The target is a bacterial nucleotidyltransferase domain-containing protein.

Target sequence: MGNNQVVKDMSDEQVEKRIVRLAFDGDALAYREFCAKLKAGLPEGTGVALRGSVVTNKRWEDGKPFDAGGRGSSDLDVTLIGDKVMEFWNEDAFYIPGLHTKPLCDEDPGIAPALNPLREEIQILAGRPVNFQATSNFILFTRDVLFDEPYRTVIEPQKAP

Starting minibinder sequence: REVTDEDVLAAYARVSREHFGEEEAEAKVEKNRDHLPALKDQFLRGADSPEALVEHFSSVLAR

Here is the predicted structure of the unmutated complex.
Amino acid sequence: MGNNQVVKDMSDEQVEKRIVRLAFDGDALAYREFCAKLKAGLPEGTGVALRGSVVTNKRWEDGKPFDAGGRGSSDLDVTLIGDKVMEFWNEDAFYIPGLHTKPLCDEDPGIAPALNPLREEIQILAGRPVNFQATSNFILFTRDVLFDEPYRTVIEPQKAP
Amino acid sequence: REVTDEDVLAAYARVSREHFGEEEAEAKVEKNRDHLPALKDQFLRGADSPEALVEHFSSVLAR
């Protein structure tokens, strides 16, 4: 099917099917539960996008496929989009203040501690480490267009006027 | 001193080399050469030196 197909040549539906296949063993119900728990556990209007090898099937560090180190070995990189969700991060835990945070992960769980219960629940659903990073749509666009780092929005953000 | 189109391209090229390696970065710079400087006010507003441009692109990619 589209294991080696580059993201720019894929429809949104094809990318989403790749995500379900790679990270959820083709279990569409598990994927829907993942999205539902994120929506319920995050501030209203927070968007969610997936990025990294679950989208590209190409690990940044060595170009190998998602889960090349074994089933469940690749992290799931979850990007949270919204001003309210960024308030969970400590003031010193931003790469770009107000636009781009450091990742909340097992190695650095203290930078946005109120989100760890949700992150840990999502880890159980995904069967792998889950990282939360809050970022803006501008950063996602810049990564995609200039640095070939595509993403897939799975929950659309709701922007205040 | 005003930031030039060459400054934008140089910063992008430097960060692209760090991100993609030399060969792939050359291809990306060539792809974006004519478009990136035309968008600098849109994408890089507030960056007022070559060093600030490099820092901005690097921070965008920070994982």

However plausible they seem, all structures and binding effects here are computed predictions, not measurements.

What is the expected binding outcome of mutating the binder from A to L at position 62 and R to F at position 63?

Probably unchanged binding. In the binder's terminal loop, L62 lies against target Y95 and keeps alanine's backbone hydrogen bonds to target H100 and Q133. Position 63 trades target W60 for R51, D77, P103 and N131, while its backbone still bonds to Y95. Reliance on backbone bonds may explain the tolerance. The starting sequence remains the working design, the best so far and the basis for the next variant.

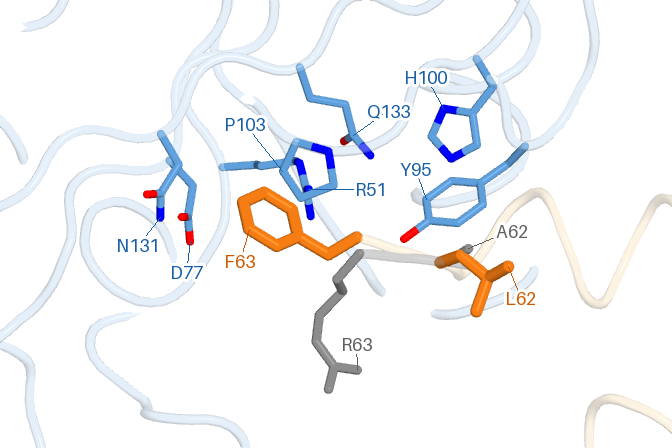
A to L at position 62 and R to F at position 63 (old side chains gray, new orange), with target residues including R51, Y95 and H100 in blue. Dashes in these pictures mark polar contacts in a single prediction; the text counts only contacts that most of the models share.

Is predicted binding worse or better with S to Y at position 59?

Much worse. The serine, in helix 3, sits against target I96, and the tyrosine variant cannot be placed reliably on the target. The ring may simply be too large for the space.

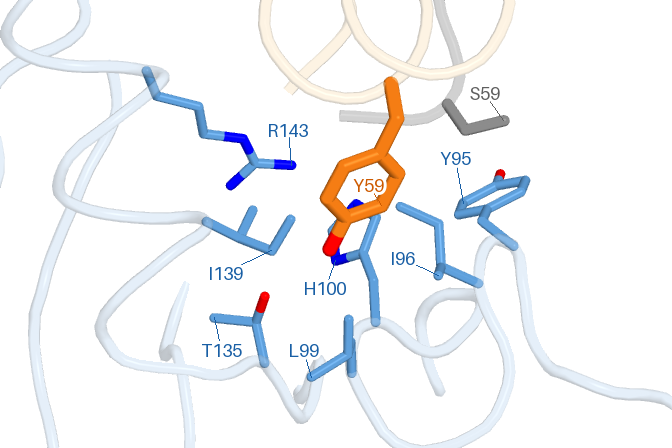
S to Y at position 59, overlaid on the earlier pose near target Y95, I96 and H100.

Do H to I at position 19 and A to L at position 62 leave modelled binding better or worse than the working design's?

Far worse, with no dependable binding arrangement. Binder H19, in helix 1, touches target W60 and F147 and hydrogen-bonds to E149, which an isoleucine side chain cannot do. Since L62 is tolerated in the first variant, suspicion falls on position 19.

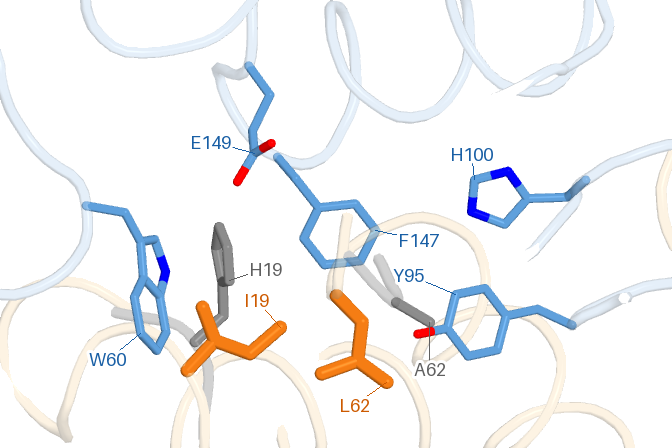
H to I at position 19 and A to L at position 62, overlaid on the earlier pose near target W60, Y95 and E149.

Could you tell me whether K to Y at position 28 with L to V at position 61 improves predicted affinity?

No, predicted affinity drops sharply. Binder K28, in helix 2, forms a salt bridge with target D148, and binder L61, in helix 3, rests on target F147. Losing the charge or shortening the hydrophobic side chain could each hurt, but the new complex is too uncertain to interpret.

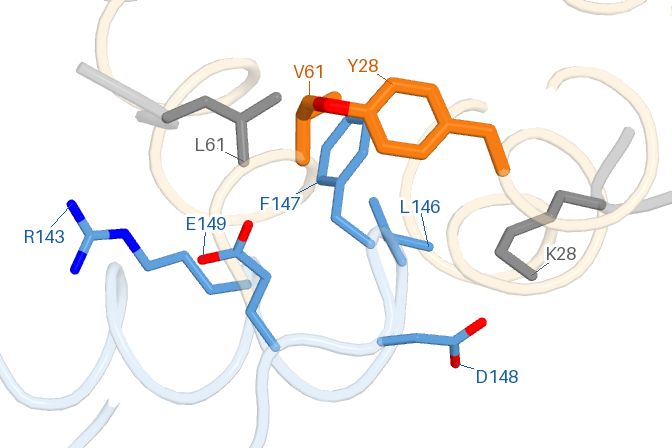
K to Y at position 28 and L to V at position 61, overlaid on the earlier pose near target F147 and D148.

How does H to I at position 19 with L to R at position 61 stack up against the working design?

Behind it in predicted binding. Binder I19 still touches target F147 but loses W60 and the hydrogen bond to E149. Binder R61 stays against F147 and adds a salt bridge to E149, perhaps partly making up for the missing histidine.

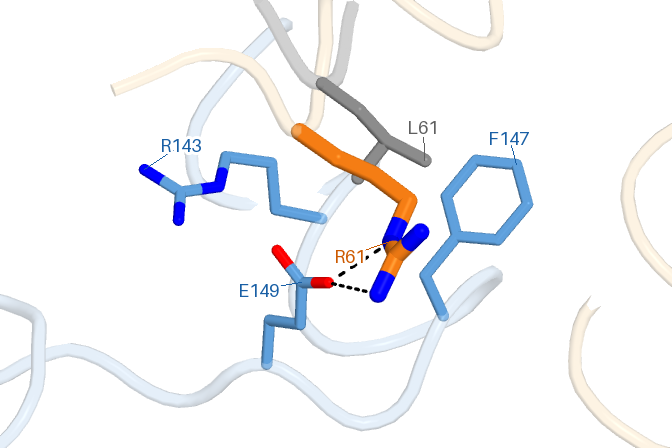
L to R at position 61, with target R143, F147 and E149.

What is the expected effect on binding of S to M at position 16?

Probably greatly diminished binding. The serine, in helix 1, only grazes target F147, and methionine yields no trustworthy model of the complex. So faint an original contact does not explain the loss.

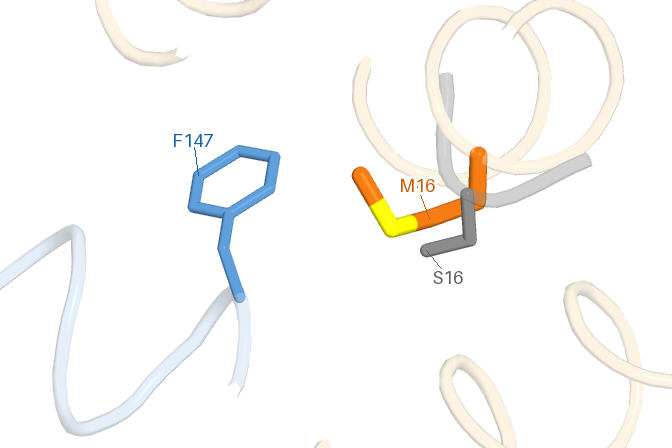
S to M at position 16, with target F147.

Is computed binding worse or better with H to M at position 19?

Much worse, and the binder's placement becomes uncertain. This mutation isolates position 19. Methionine offers hydrophobic surface but lacks histidine's polar ring, suggesting that the bond to target E149 or the fit against target W60 matters.

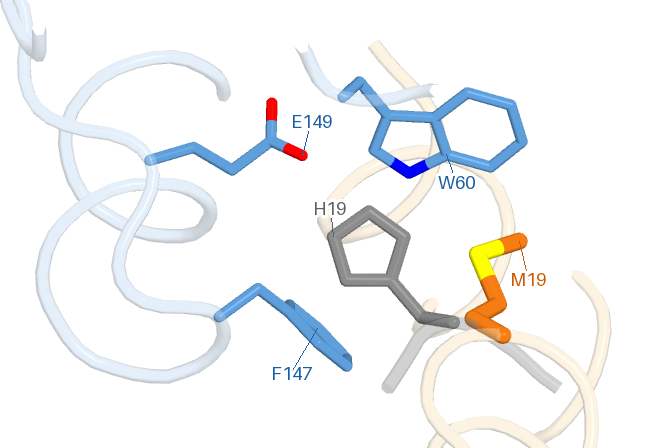
H to M at position 19, overlaid on the earlier pose near target W60, F147 and E149.

Do H to F at position 56 and V to A at position 60 leave predicted binding better or worse?

Better, and this variant becomes the working design. In helix 3, H56 hardly reaches target F138, whereas F56 nestles against I96, F138 and I139, a hydrophobic patch suited to a nonpolar ring. Binder A60 gives up packing against target T142 and R143 but keeps I139 and its backbone bond to R143. Elsewhere, binder L39 gains target F141 and binder F57 gains target T142, while binder A62 loses its bond to target Q133. Neither mutation can be credited alone.

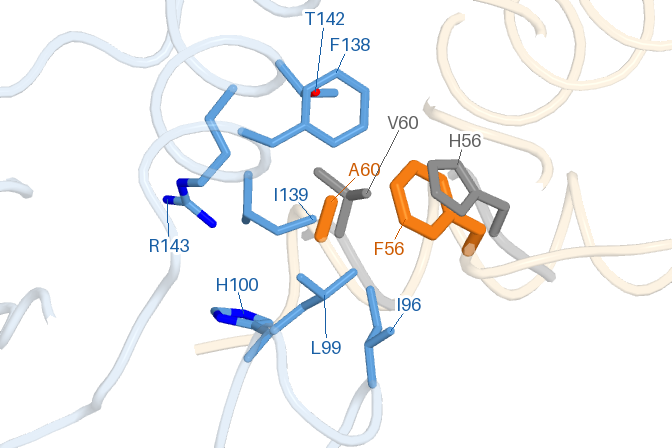
H to F at position 56 and V to A at position 60, with target I96, F138, I139 and R143.

Would you say whether S to L at position 16 with R to V at position 63 improves modelled affinity?

Yes, modelled affinity improves, and both mutations are carried forward. Binder L16 packs against target F147, so methionine's poor showing here is unlikely to reflect size alone. Binder R63 lies near the positive target residues R51 and R143. Valine removes that likely repulsion, touches target R51 instead of W60, and keeps the backbone bond to Y95. Binder K28 and F43 also gain packing with target D148 and L146, respectively, and the backbone of binder A60 bonds to target H100. Either mutation, or both, could be responsible.

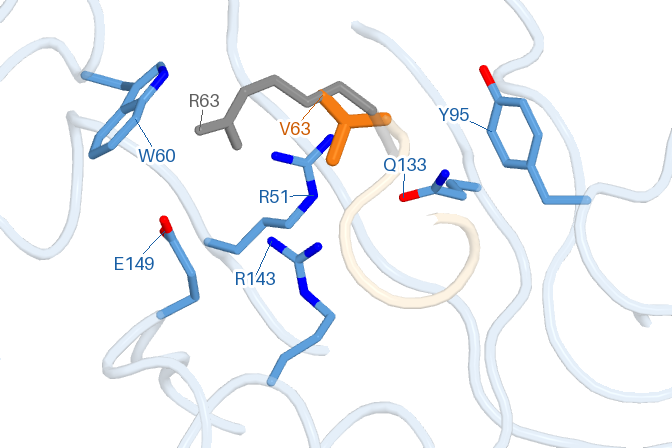
R to V at position 63, with target R51, W60, Y95 and R143.

How does N to W at position 32 with L to W at position 36 compare with the working design?

It falls behind in predicted binding. Both original residues, in helix 2, touch target L146. Binder W36 still does, but W32 meets target V145 instead, and binder K28 and L39 lose their packing with target D148 and F141. The bulky rings may disturb how this helix sits.

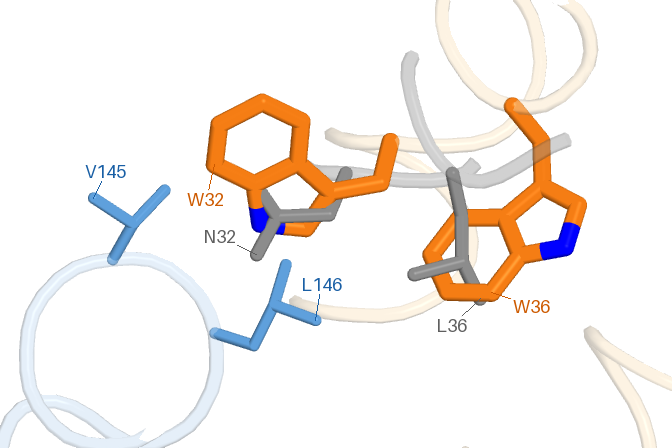
N to W at position 32 and L to W at position 36, with target V145 and L146.

What binding outcome is expected from F to I at position 20 and F to R at position 57?

Probably far weaker binding, and no convincing complex emerges. Both binder phenylalanines press against target F147, and F57 also meets target T142. Removing the rings and putting a charge in this hydrophobic cluster plausibly disrupts it, though each mutation's share is unknown.

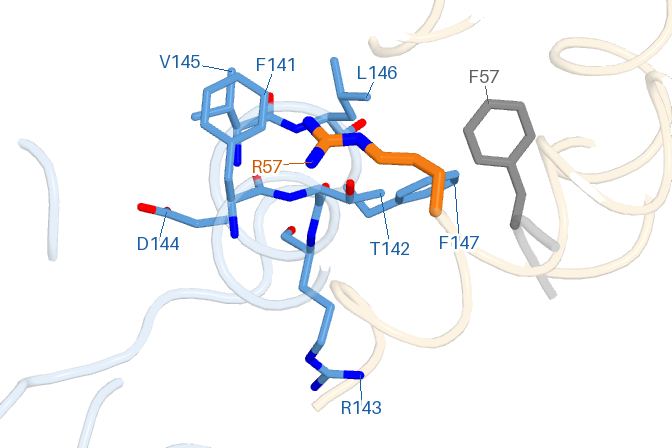
F to R at position 57, overlaid on the earlier pose near target T142 and F147.

Is binding predicted to be worse or better with F to E at position 56?

Far worse. The model cannot settle on a placement, but the likely cost is replacing a ring that covers target I96, F138 and I139 with a carboxylate that prefers water.

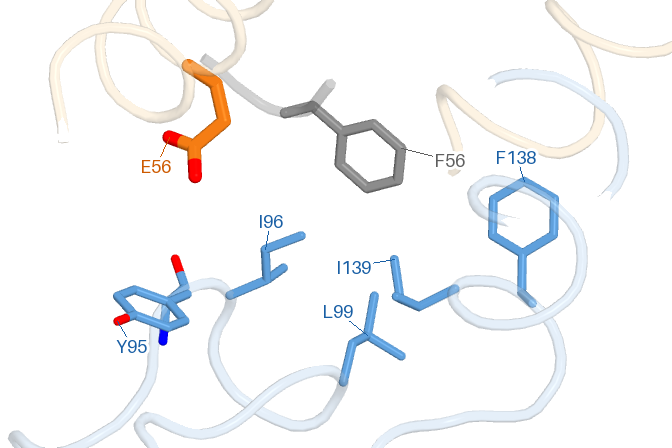
F to E at position 56, overlaid on the earlier pose near target I96, F138 and I139.

Does Y to F at position 12 leave computed binding better or worse than the working design's?

Much worse. The ring, in helix 1, still contacts target L146 and F147, but without the hydroxyl the hydrogen bond to the L146 backbone disappears. Binder F43 also loses target L146, and binder F57 loses target T142, suggesting that this bond helps align the wider interface.

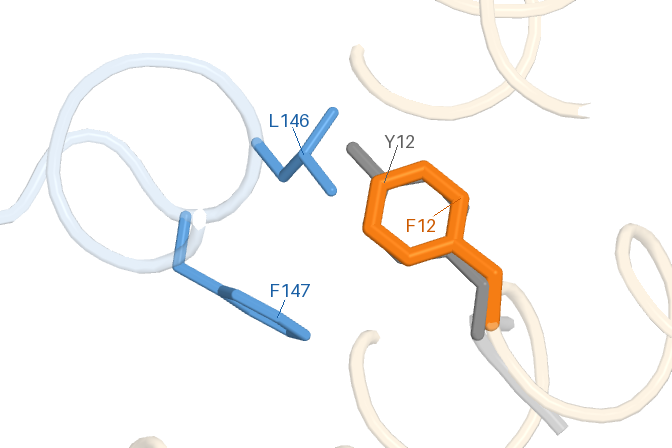
Y to F at position 12, with target L146 and F147.

Could you tell me whether Q to T at position 42 with A to Q at position 60 raises expected affinity?

No, expected affinity falls steeply. Binder position 42 touches target F138 either way. Binder Q60, however, meets target F147 instead of I139 and loses the backbone bonds to H100 and R143. Binder L39, F43 and F56 also lose target F141, L146 and F138, respectively. Glutamine may be too long for a site that accepts alanine and valine, though it is not tested alone.

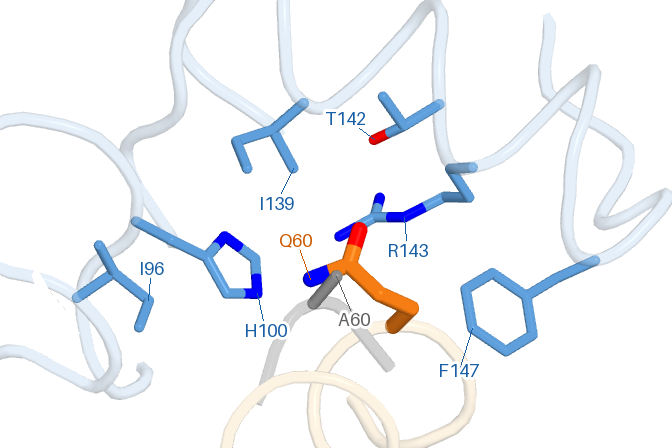
A to Q at position 60, with target H100, I139, R143 and F147.

How does G to Y at position 46 measure up against the working design?

Ahead of it in predicted binding, so the mutation is kept. The glycine, in helix 2, makes no consistent contact with the target, whereas tyrosine reaches target L99 and F138. Its ring probably helps by covering more of the hydrophobic patch that binder F56 occupies.

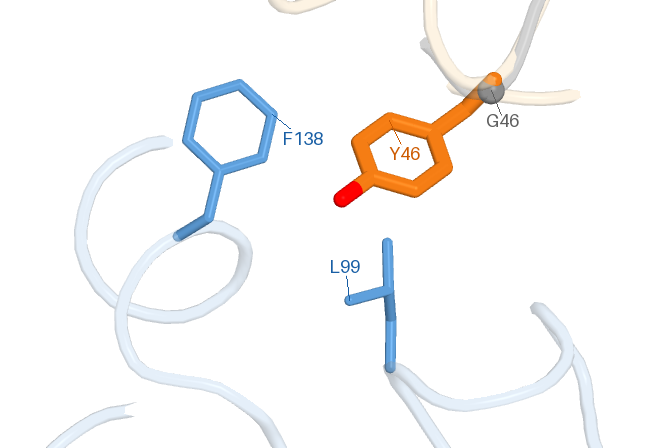
G to Y at position 46, with target L99 and F138.

What is the expected binding outcome of K to Q at position 28 and L to Y at position 61?

Probably much diminished binding. The neutral Q28 loses the salt bridge and only brushes target L146 and D148. Binder Y61 retains target F147 and the backbone bond to R143, but binder H19 loses target W60 and E149, and binder F20 loses F147. The lost charge, crowding of helix 1 by the tyrosine, or both may be to blame.

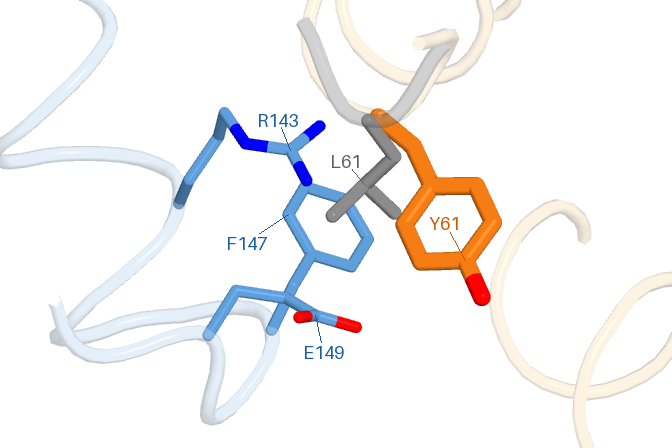
L to Y at position 61, with target R143, F147 and E149.

The best design overall carries S to L at position 16, G to Y at position 46, H to F at position 56, V to A at position 60 and R to V at position 63. It is predicted to bind far better than the starting design, and its interface is modelled with confidence.

Its sequence: REVTDEDVLAAYARVLREHFGEEEAEAKVEKNRDHLPALKDQFLRYADSPEALVEFFSSALAV

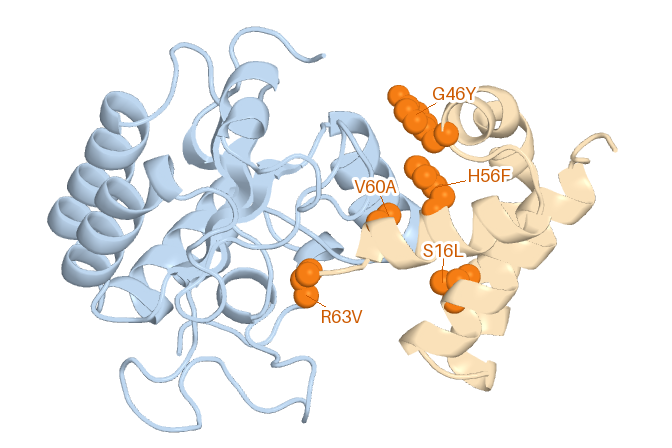
The final complex, with the target pale blue, the binder pale orange and side chains that differ from the start as orange spheres.

The predictions favor a binder that covers the target's hydrophobic surfaces. Target L146 and F147 are enclosed by aromatic and aliphatic side chains, including binder Y12, V15, L16, F20, L36, F57 and L61. The patch of target I96, L99, F138 and I139 suits aromatic rings at binder positions 46 and 56. Around this packing, the favored designs keep specific polar links: the Y12 hydroxyl to the target L146 backbone, H19 to target E149, and K28 to target D148. They also have small residues at positions 59 and 60, where the binder's backbone bonds to the target, and an uncharged valine at 63.

The predictions argue against bulk at position 59, a negative charge at 56, methionine at 16, and replacing Y12 or H19. Less certainly, because these mutations come in pairs, they disfavor tryptophans at 32 and 36, arginine at 57, a long side chain at 60, and losing the positive charge at 28.